The target is 5-formyltetrahydrofolate cyclo-ligase from Candidatus Mesenet.

Target sequence: MFDIVEKKRELREKYRKIRQEISRDYAIHAASLIAEAFIENIIMSESEIIAGYIPRDGEINVISLMQKLQDLGHKIIVPIVDQNSDCLLFQEWKTVSQIENYVIPNVVITPLIAFDQNQNRLGFGGGWYDRTIEKLRPLGCKFIGVAYDLQFCKQLPIEDHDQALDNIVTVYDKR

Starting minibinder sequence: NKKPKSLDDLTEEEMAELLDEAYKEVVEELGIDEFDIDDEKDAELMNMMFKAFNEKYEEAKKQQ

Backbone model:
């Protein structure tokens, strides 16, 4: 009865609700806070290829961070799922119309539902980021989680294919 | 304390509004309850959010 898959599902439900209950005013403010915290704490080369994401389902809003990184001279790309690929593919954020070329990132800003003190993450169960970490980390790609501090879980259940993050940047409620 | 030059495109509140609008459109198009998202629907949501948000963002920039 102690099924790791079922325990993960229960934790996803719990932490998704916690994240979804964050007030709109705090979520708006957090977009600036996470941008500042990321830029101040993550050491990057002068020009990186950085994957962000388009926030959904209550994910911390990284749009302001993505714009600031682009203004600093970094190339910003975002993930896309293609059913013919085991891993996430990435494309330029402001593409005009059609996706012709995929780009491999140096740094991936990684969304999560929950994280623990060992930098394990809980995402949706599809495994897209885990397989992408497995493929791209050996090429030198860094995976940096971003989250509200309320998404901290004391200890996450871990399966063999789960991949820990390289770093996690968080924010807390601060007017 | 220096601020990045990119902040003048849209305010944080305007960005949040575009994200909310995009999310509502995509969730409605997929026919899902906001609390009933499985792994397959999450993948579709990711792809559709990219397109929906980019369209709204580009339209908002043209109006400025």
């Amino acid at each position: 009865m102690f099924d790791i898959v079922e325990k993960k599902r229960e934790l996803r439900e719990k932490y998704r609700k916690i994240r979804q209950e964050i007030s709109r005013d705090y979520a708006i403010h957090a977009a600036s806070l996470i941008a500042e915290a990321f830029i101040e704490n993550i050491i990057m080369s002068e020009s990186e290829i950085i994957a962000g994401y388009i926030p959904r389902d209550g994910e911390i809003n990284v749009i302001s961070l993505m714009q600031k990184l682009q203004d600093l001279g970094h190339k910003i790309i975002v993930p896309i799922v293609d059913q013919n690929s085991d891993c996430l593919l990435f494309q330029e954020w402001k593409t005009v119309s059609q996706i012709e070329n995929y780009v491999i990132p140096n740094v991936v800003i990684t969304p999560l539902i929950a994280f623990d003190q060992n930098q394990n993450r809980l995402g949706f169960g599809g495994g897209w980021y885990d397989r992408t970490i497995e493929k791209l980390r050996p090429l030198g790609c860094k995976f940096i989680g971003v989250a509200y501090d309320l998404q901290f879980c004391k200890q996450l259940p871990i399966e063999d294919h789960d991949q820990a993050l390289d770093n996690i940047v968080t924010v807390y409620d601060k007017r | 304390n220096k601020k990045p030059k990119s902040l003048d495109d849209l305010t944080e509140e305007e960005m949040a509004e575009l994200l909310d609008e995009a999310y509502k459109e995509v969730v409605e198009e997929l026919g899902i309850d906001e609390f009933d998202i499985d792994d397959e629907k999450d993948a579709e949501l990711m792809n559709m959010m990219f397109k929906a948000f980019n369209e709204k963002y580009e339209e908002a920039k043209k109006q400025q």

Nothing here is measured experimentally; all structures and binding effects are computational predictions.

The first variant changes binder glutamate 34 to leucine and phenylalanine 50 to leucine. Glu34, in the loop between the helices, only grazes target Arg16 and Gln20, while Phe50, on helix 2, rests against target Val78 and Gln91. Relative to the starting design, the pair is predicted to favor complex formation. Leu34 reaches target Phe124, and Leu50 sits against target Ile54 and Val78. Better hydrophobic fit is plausible, though neither mutation can be credited alone. This variant becomes the baseline.

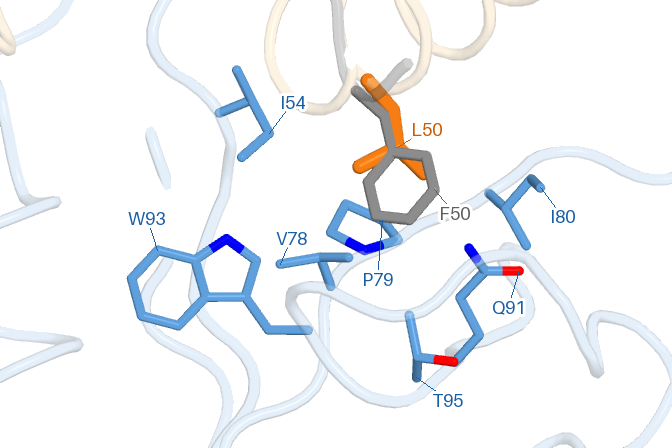
Phenylalanine 50 (gray) to leucine (orange), with target residues including Ile54, Val78 and Gln91 in blue. In every panel, a dashed line is a polar contact in that particular model; the discussion ignores those that don't recur across predictions.

Next, binder alanine 43 goes to glycine. This helix 2 alanine touches target Val81 and Trp128. The variant and the baseline are predicted to bind about equally. Gly43 hardly reaches either residue, but binder Met46 now contacts both, perhaps making up for the missing methyl group. Alanine stays.

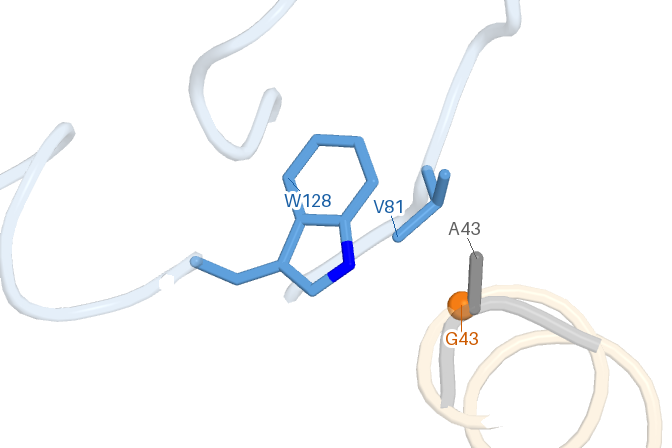
Alanine 43 to glycine, beside target Val81 and Trp128.

Now take binder tyrosine 57 to arginine. Tyr57, late in helix 2, lies against target Lys94 and hydrogen-bonds to it. Against the baseline, the mutation raises predicted affinity. Arg57 still lies along Lys94, bringing like charges together, so the local chemistry does not explain the gain. The benefit may arise elsewhere: binder Ser6 gains a hydrogen bond to target Ser64, and binder Leu7 meets target Ile63 and Trp93. Arg57 joins Leu34 and Leu50 in the baseline.

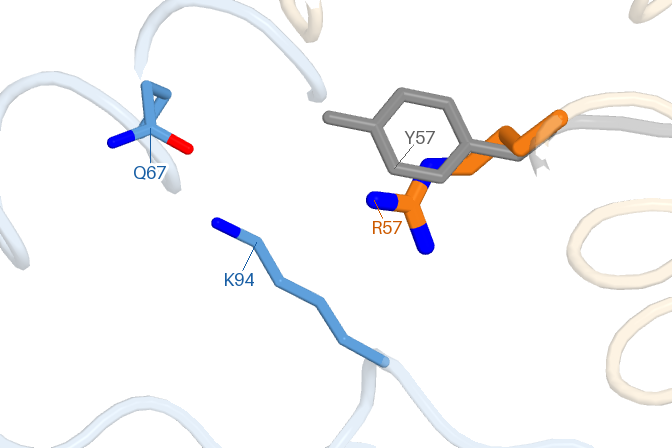
Tyrosine 57 to arginine, with target Gln67 and Lys94.

Consider binder aspartate 8 to glutamate together with alanine 16 to isoleucine. Asp8, in the N-terminal loop, has no lasting partner, while Ala16, on helix 1, touches target Ile28. Relative to the baseline, the pair seems to disfavor complex formation in the model. Glu8 hydrogen-bonds to target Gln67 and Ile16 adds target Ala27, but the Ser6 bond disappears and binder Leu7 leaves target Ile63 and Gln67. The new contacts apparently do not repay those lost.

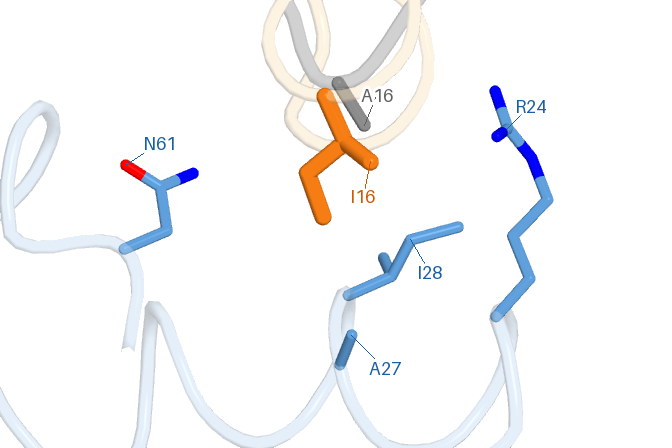
Alanine 16 to isoleucine in the paired variant, near target Arg24, Ala27, Ile28 and Asn61.

The next variant carries only aspartate 8 to glutamate, at that same unpartnered binder position. Compared with the baseline, it is predicted to bind more weakly. Glu8 merely brushes target Lys94, and the same Ser6 and Leu7 contacts are lost. Since the charge is unchanged, the longer side chain may alter how the loop sits.

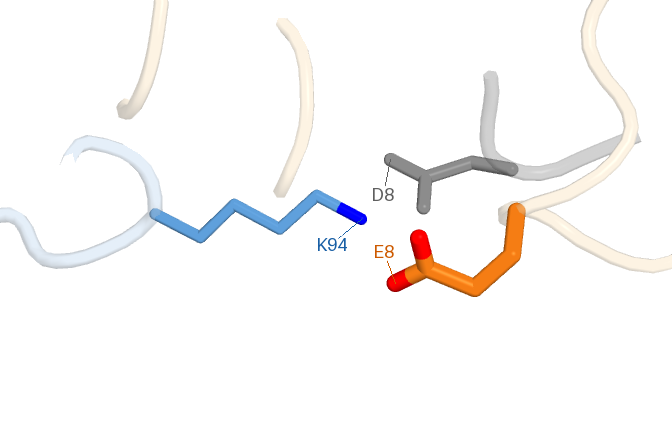
Aspartate 8 to glutamate, near target Lys94.

Alanine 16 to isoleucine is then taken alone, replacing the binder methyl group that faces target Ile28. It lowers computed affinity from the baseline. Ile16 touches target Ala27 and Ile28, and binder Glu17 gains a salt bridge to target Arg24, but binder Glu12 loses its hydrogen bond to target Ser32, and Ser6 and Leu7 also lose contacts. The added bulk probably nudges helix 1 out of position.

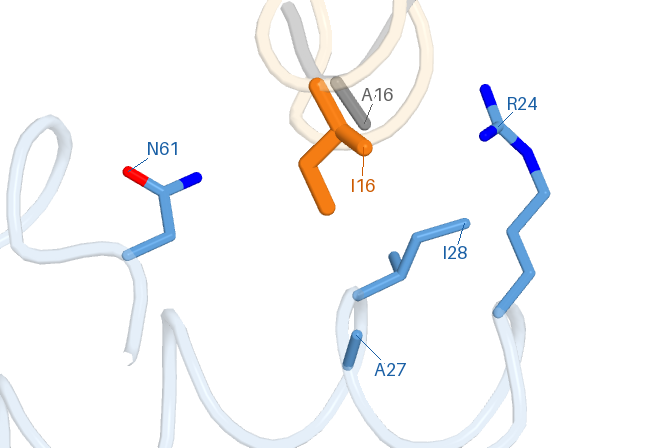
Alanine 16 to isoleucine alone, near target Arg24, Ala27, Ile28 and Asn61.

Now combine binder tyrosine 23 to threonine with aspartate 39 to lysine. Tyr23, on helix 1, lies over target Arg56 and hydrogen-bonds to target Asp57. Asp39, on helix 2, touches target Gly126, makes a backbone hydrogen bond with Trp128 and forms a salt bridge with Arg131. Relative to the baseline, the pair is predicted to strongly disfavor complex formation. Thr23 has no stable contact. Lys39 pairs with target Asp86 but sits close to the positive Arg131. Lost aromatic contact and charge repulsion could both contribute.

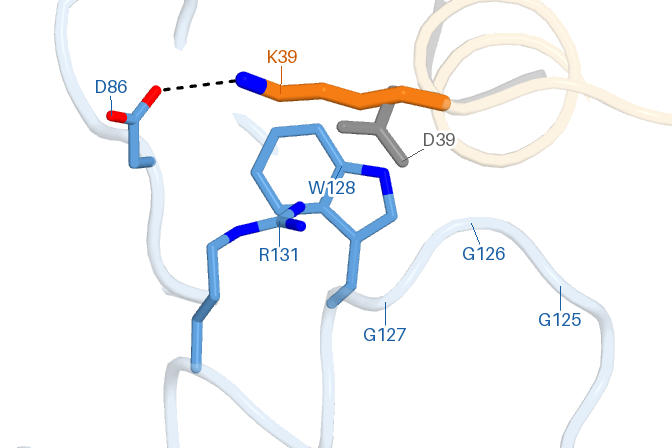
Aspartate 39 to lysine, with target Asp86, Gly125 through Trp128, and Arg131.

Another variant changes binder leucine 34 to glutamate and aspartate 39 to alanine. In the current baseline, Leu34 only skims target Arg16 and Asp57, while Asp39 engages target Gly126, Trp128 and Arg131. Of the two designs, the variant is the weaker predicted binder. Glu34 makes a backbone hydrogen bond with Arg16, and Ala39 touches only target Gly125. Losing the Arg131 salt bridge is a likely cost, although its effect is not isolated.

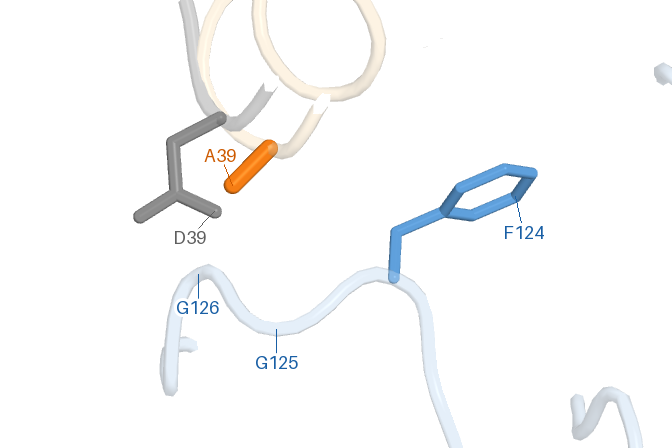
Aspartate 39 to alanine near target Phe124, Gly125 and Gly126, with the earlier binder overlaid on the new pose.

Next come binder methionine 15 to phenylalanine and asparagine 54 to aspartate. Met15, on helix 1, contacts target Ile63. Asn54, on helix 2, lies along target Lys94 to Val96 and hydrogen-bonds to the backbone of Trp93 and Thr95. Together the mutations drop predicted affinity far below the baseline. Phe15 touches target Ile63 and Gln67, while Asp54 keeps only Val96. An amide can donate hydrogen bonds to backbone carbonyls and a carboxylate cannot, which may account for part of the loss.

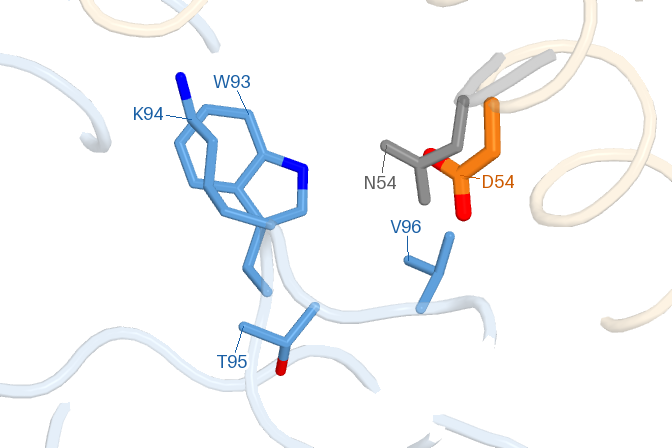
Asparagine 54 to aspartate, alongside target Trp93, Lys94, Thr95 and Val96.

On helix 1, take binder glutamate 13 to lysine. Glu13 leans on target Ile28. Relative to the baseline, this charge reversal is expected to disfavor complex formation. Lys13 still touches Ile28, and only the Ser6 hydrogen bond is lost. The local contacts offer no clear explanation.

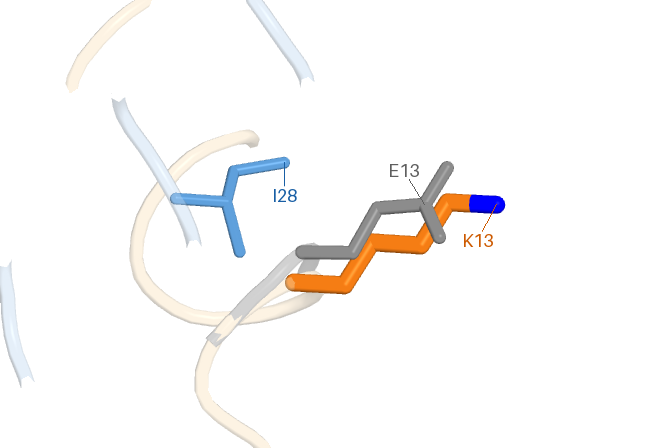
Glutamate 13 to lysine, beside target Ile28.

Now change binder leucine 50 to tyrosine. In the baseline, Leu50 nestles among target Ile54, Val78 and Gln91. The variant is predicted to bind much more weakly. Tyr50 retains only Val78, and neighboring binder Asn54 loses its bond to the target Trp93 backbone. This site seems to accommodate a compact aliphatic group better than an aromatic ring, consistent with the earlier replacement of phenylalanine.

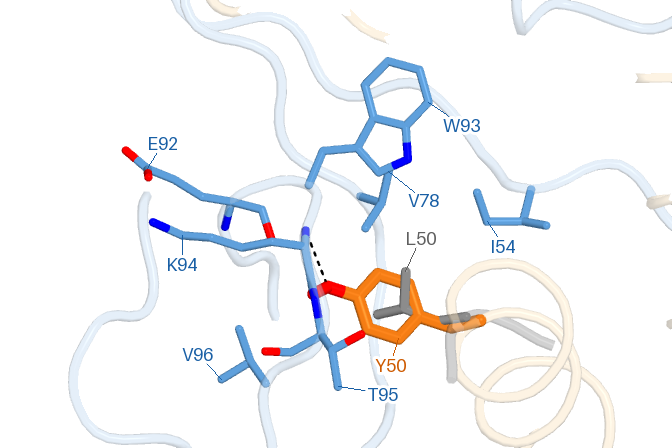
Leucine 50 to tyrosine, with target Ile54, Val78 and Glu92 through Val96.

In the binder's connecting loop, leucine 34 to tyrosine is paired with isoleucine 37 to phenylalanine. Leu34 has only glancing contacts, and Ile37 rests on target Phe124. These mutations lower modelled affinity from the baseline. Tyr34 now lies against target Arg16 and Gln20, and Phe37 keeps Phe124, yet binder Ser6, Leu7 and Asn54 lose contacts. Larger rings here may shift the binder at the expense of distant interactions.

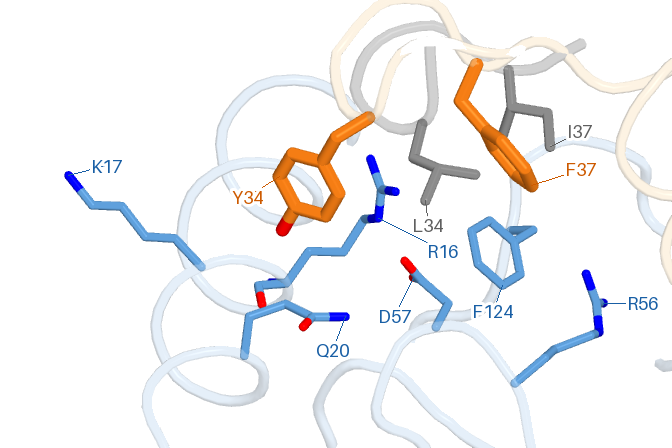
Leucine 34 to tyrosine and isoleucine 37 to phenylalanine near target Arg16, Gln20 and Phe124, with the earlier binder overlaid on the new pose.

Consider binder leucine 7 to tyrosine with leucine 19 to arginine. Leu7 contacts target Ile63, Gln67 and Trp93, and Leu19, on helix 1, covers target Pro55. Relative to the baseline, the pair strongly disfavors complex formation in the prediction. Tyr7 meets target Lys94 instead, Arg19 remains on Pro55, and binder Met15 loses Ile63. Uncovering that hydrophobic patch and placing a charge against proline are both plausible costs.

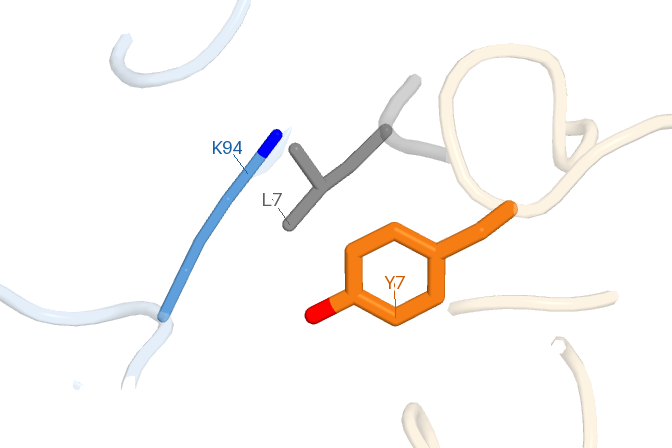
Leucine 7 to tyrosine near target Lys94, with the earlier binder overlaid on the new pose.

At the same binder position, facing target Ile63, Gln67 and Trp93, the next mutation is leucine 7 to isoleucine. Variant and baseline are expected to bind about the same. Ile7 keeps Ile63 and Trp93 and trades Gln67 for target Lys94. An aliphatic side chain of equal size apparently does the same job. The baseline keeps leucine.

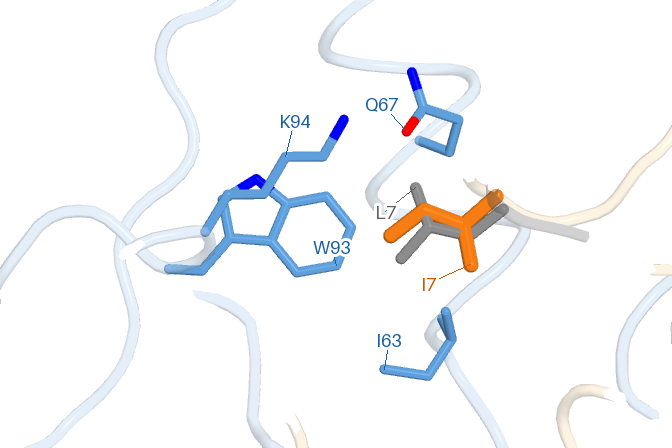
Leucine 7 to isoleucine, among target Ile63, Gln67, Trp93 and Lys94.

On helix 2, binder aspartate 42 to isoleucine comes with leucine 50 to glutamine. Asp42 holds target Arg56 through a salt bridge and a backbone hydrogen bond, and touches target Trp128; Leu50 contacts target Ile54, Val78 and Gln91. Against the baseline, the pair sharply lowers predicted affinity. Ile42 meets only target Phe124, and Gln50 only Val78. Both mutations probably mismatch their sites, one removing a charge partner and the other setting a polar amide against nonpolar residues.

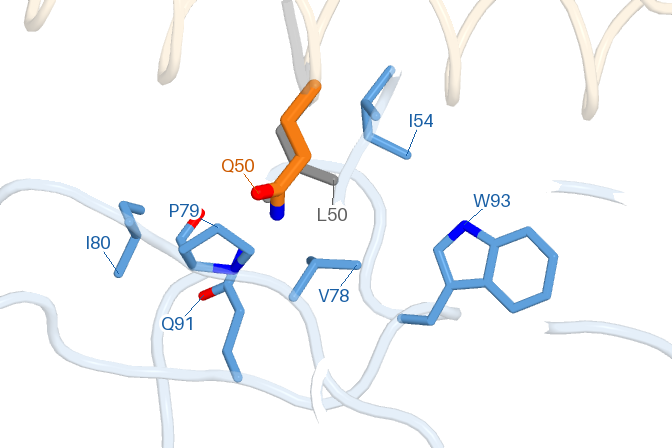
Leucine 50 to glutamine, with target residues including Ile54, Val78 and Gln91.

Now take binder glutamate 17 to lysine and asparagine 47 to histidine. Glu17, on helix 1, is just within reach of target Arg24. Asn47, on helix 2, contacts target Ile80 and Val81 and hydrogen-bonds to the latter's backbone. Relative to the baseline, the pair is computed to disfavor complex formation. His47 preserves those interactions and Lys17 stays marginal, while the Ser6 bond is lost. A positive charge near Arg24 might hurt, but the contacts leave the cause uncertain.

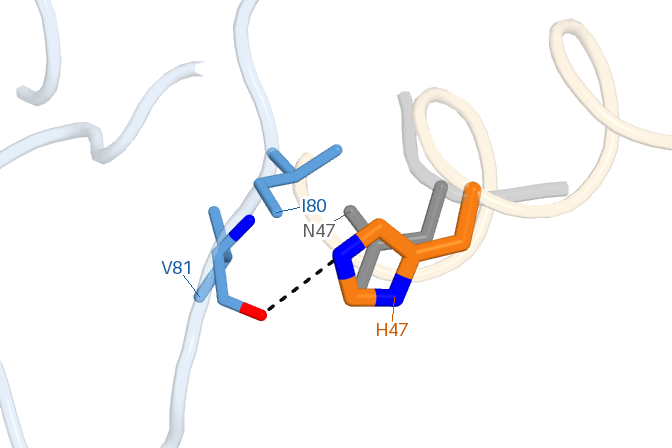
Asparagine 47 to histidine, beside target Ile80 and Val81.

Another variant changes binder phenylalanine 35 to tyrosine and methionine 46 to arginine. Phe35, in the connecting loop, lies against target Glu13 and Arg16, and Met46, on helix 2, against target Pro79 and Leu88. Compared with the baseline, the variant is predicted to bind far more weakly. Tyr35 exchanges its contacts for a hydrogen bond to target Gln20. Arg46 forms a salt bridge with target Glu59, but loses Leu88 and approaches the positive target Arg56. Binder Tyr23 and Asp42 lose hydrogen bonds, suggesting that the network around Arg56 is disturbed.

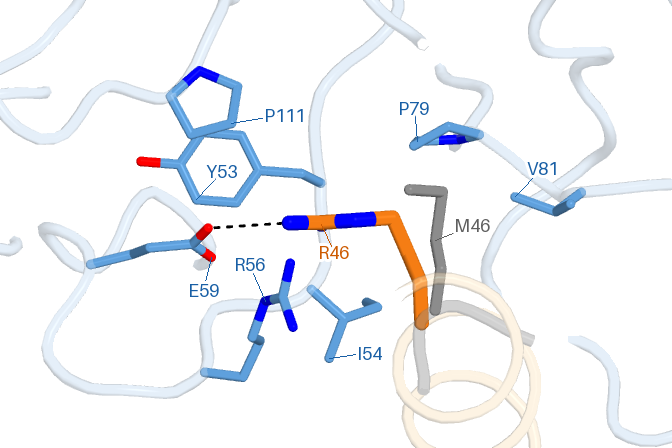
Methionine 46 to arginine, with target residues including Arg56, Glu59 and Pro79.

The best design overall is therefore the third variant, carrying glutamate 34 to leucine, phenylalanine 50 to leucine and tyrosine 57 to arginine. It is predicted to bind far better than the starting design, and its interface is modelled with confidence.

Final sequence: NKKPKSLDDLTEEEMAELLDEAYKEVVEELGIDLFDIDDEKDAELMNMMLKAFNEKREEAKKQQ

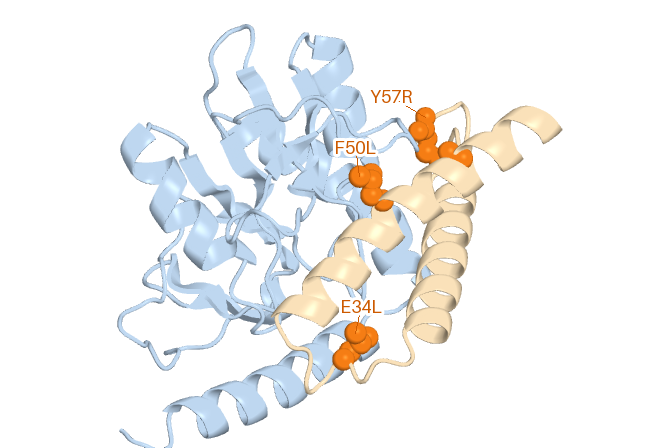
The final complex, with the target in pale blue, the binder in pale orange and the mutated side chains as orange spheres.

For this target, the predictions favor nonpolar side chains of the right size. On the binder, that means leucine at 50 against target Ile54 and Val78, leucine or isoleucine at 7 against target Ile63 and Trp93, and a small alanine at 16 against target Ile28. Position 43 accepts alanine or glycine. Paired mutations suggest, less directly, keeping binder Met15, Leu19, Phe35, Ile37 and Met46, along with Leu34.

The favored polar contacts, also inferred from pairs, are binder Asp39 with target Arg131, binder Asp42 with target Arg56, binder Tyr23 with target Asp57, and the binder Asn54 amide with the target backbone at Trp93 and Thr95. Single mutations support binder Arg57, Asp8 and Glu13, though their own contacts do not show why.

The predictions argue against an aromatic ring at binder position 50 or extra bulk at 16 and, more tentatively, against charges on nonpolar patches or removing the acids that face target arginines. They favor designs that keep both helices and the N-terminal loop seated together over designs that gain one local contact at the expense of the rest.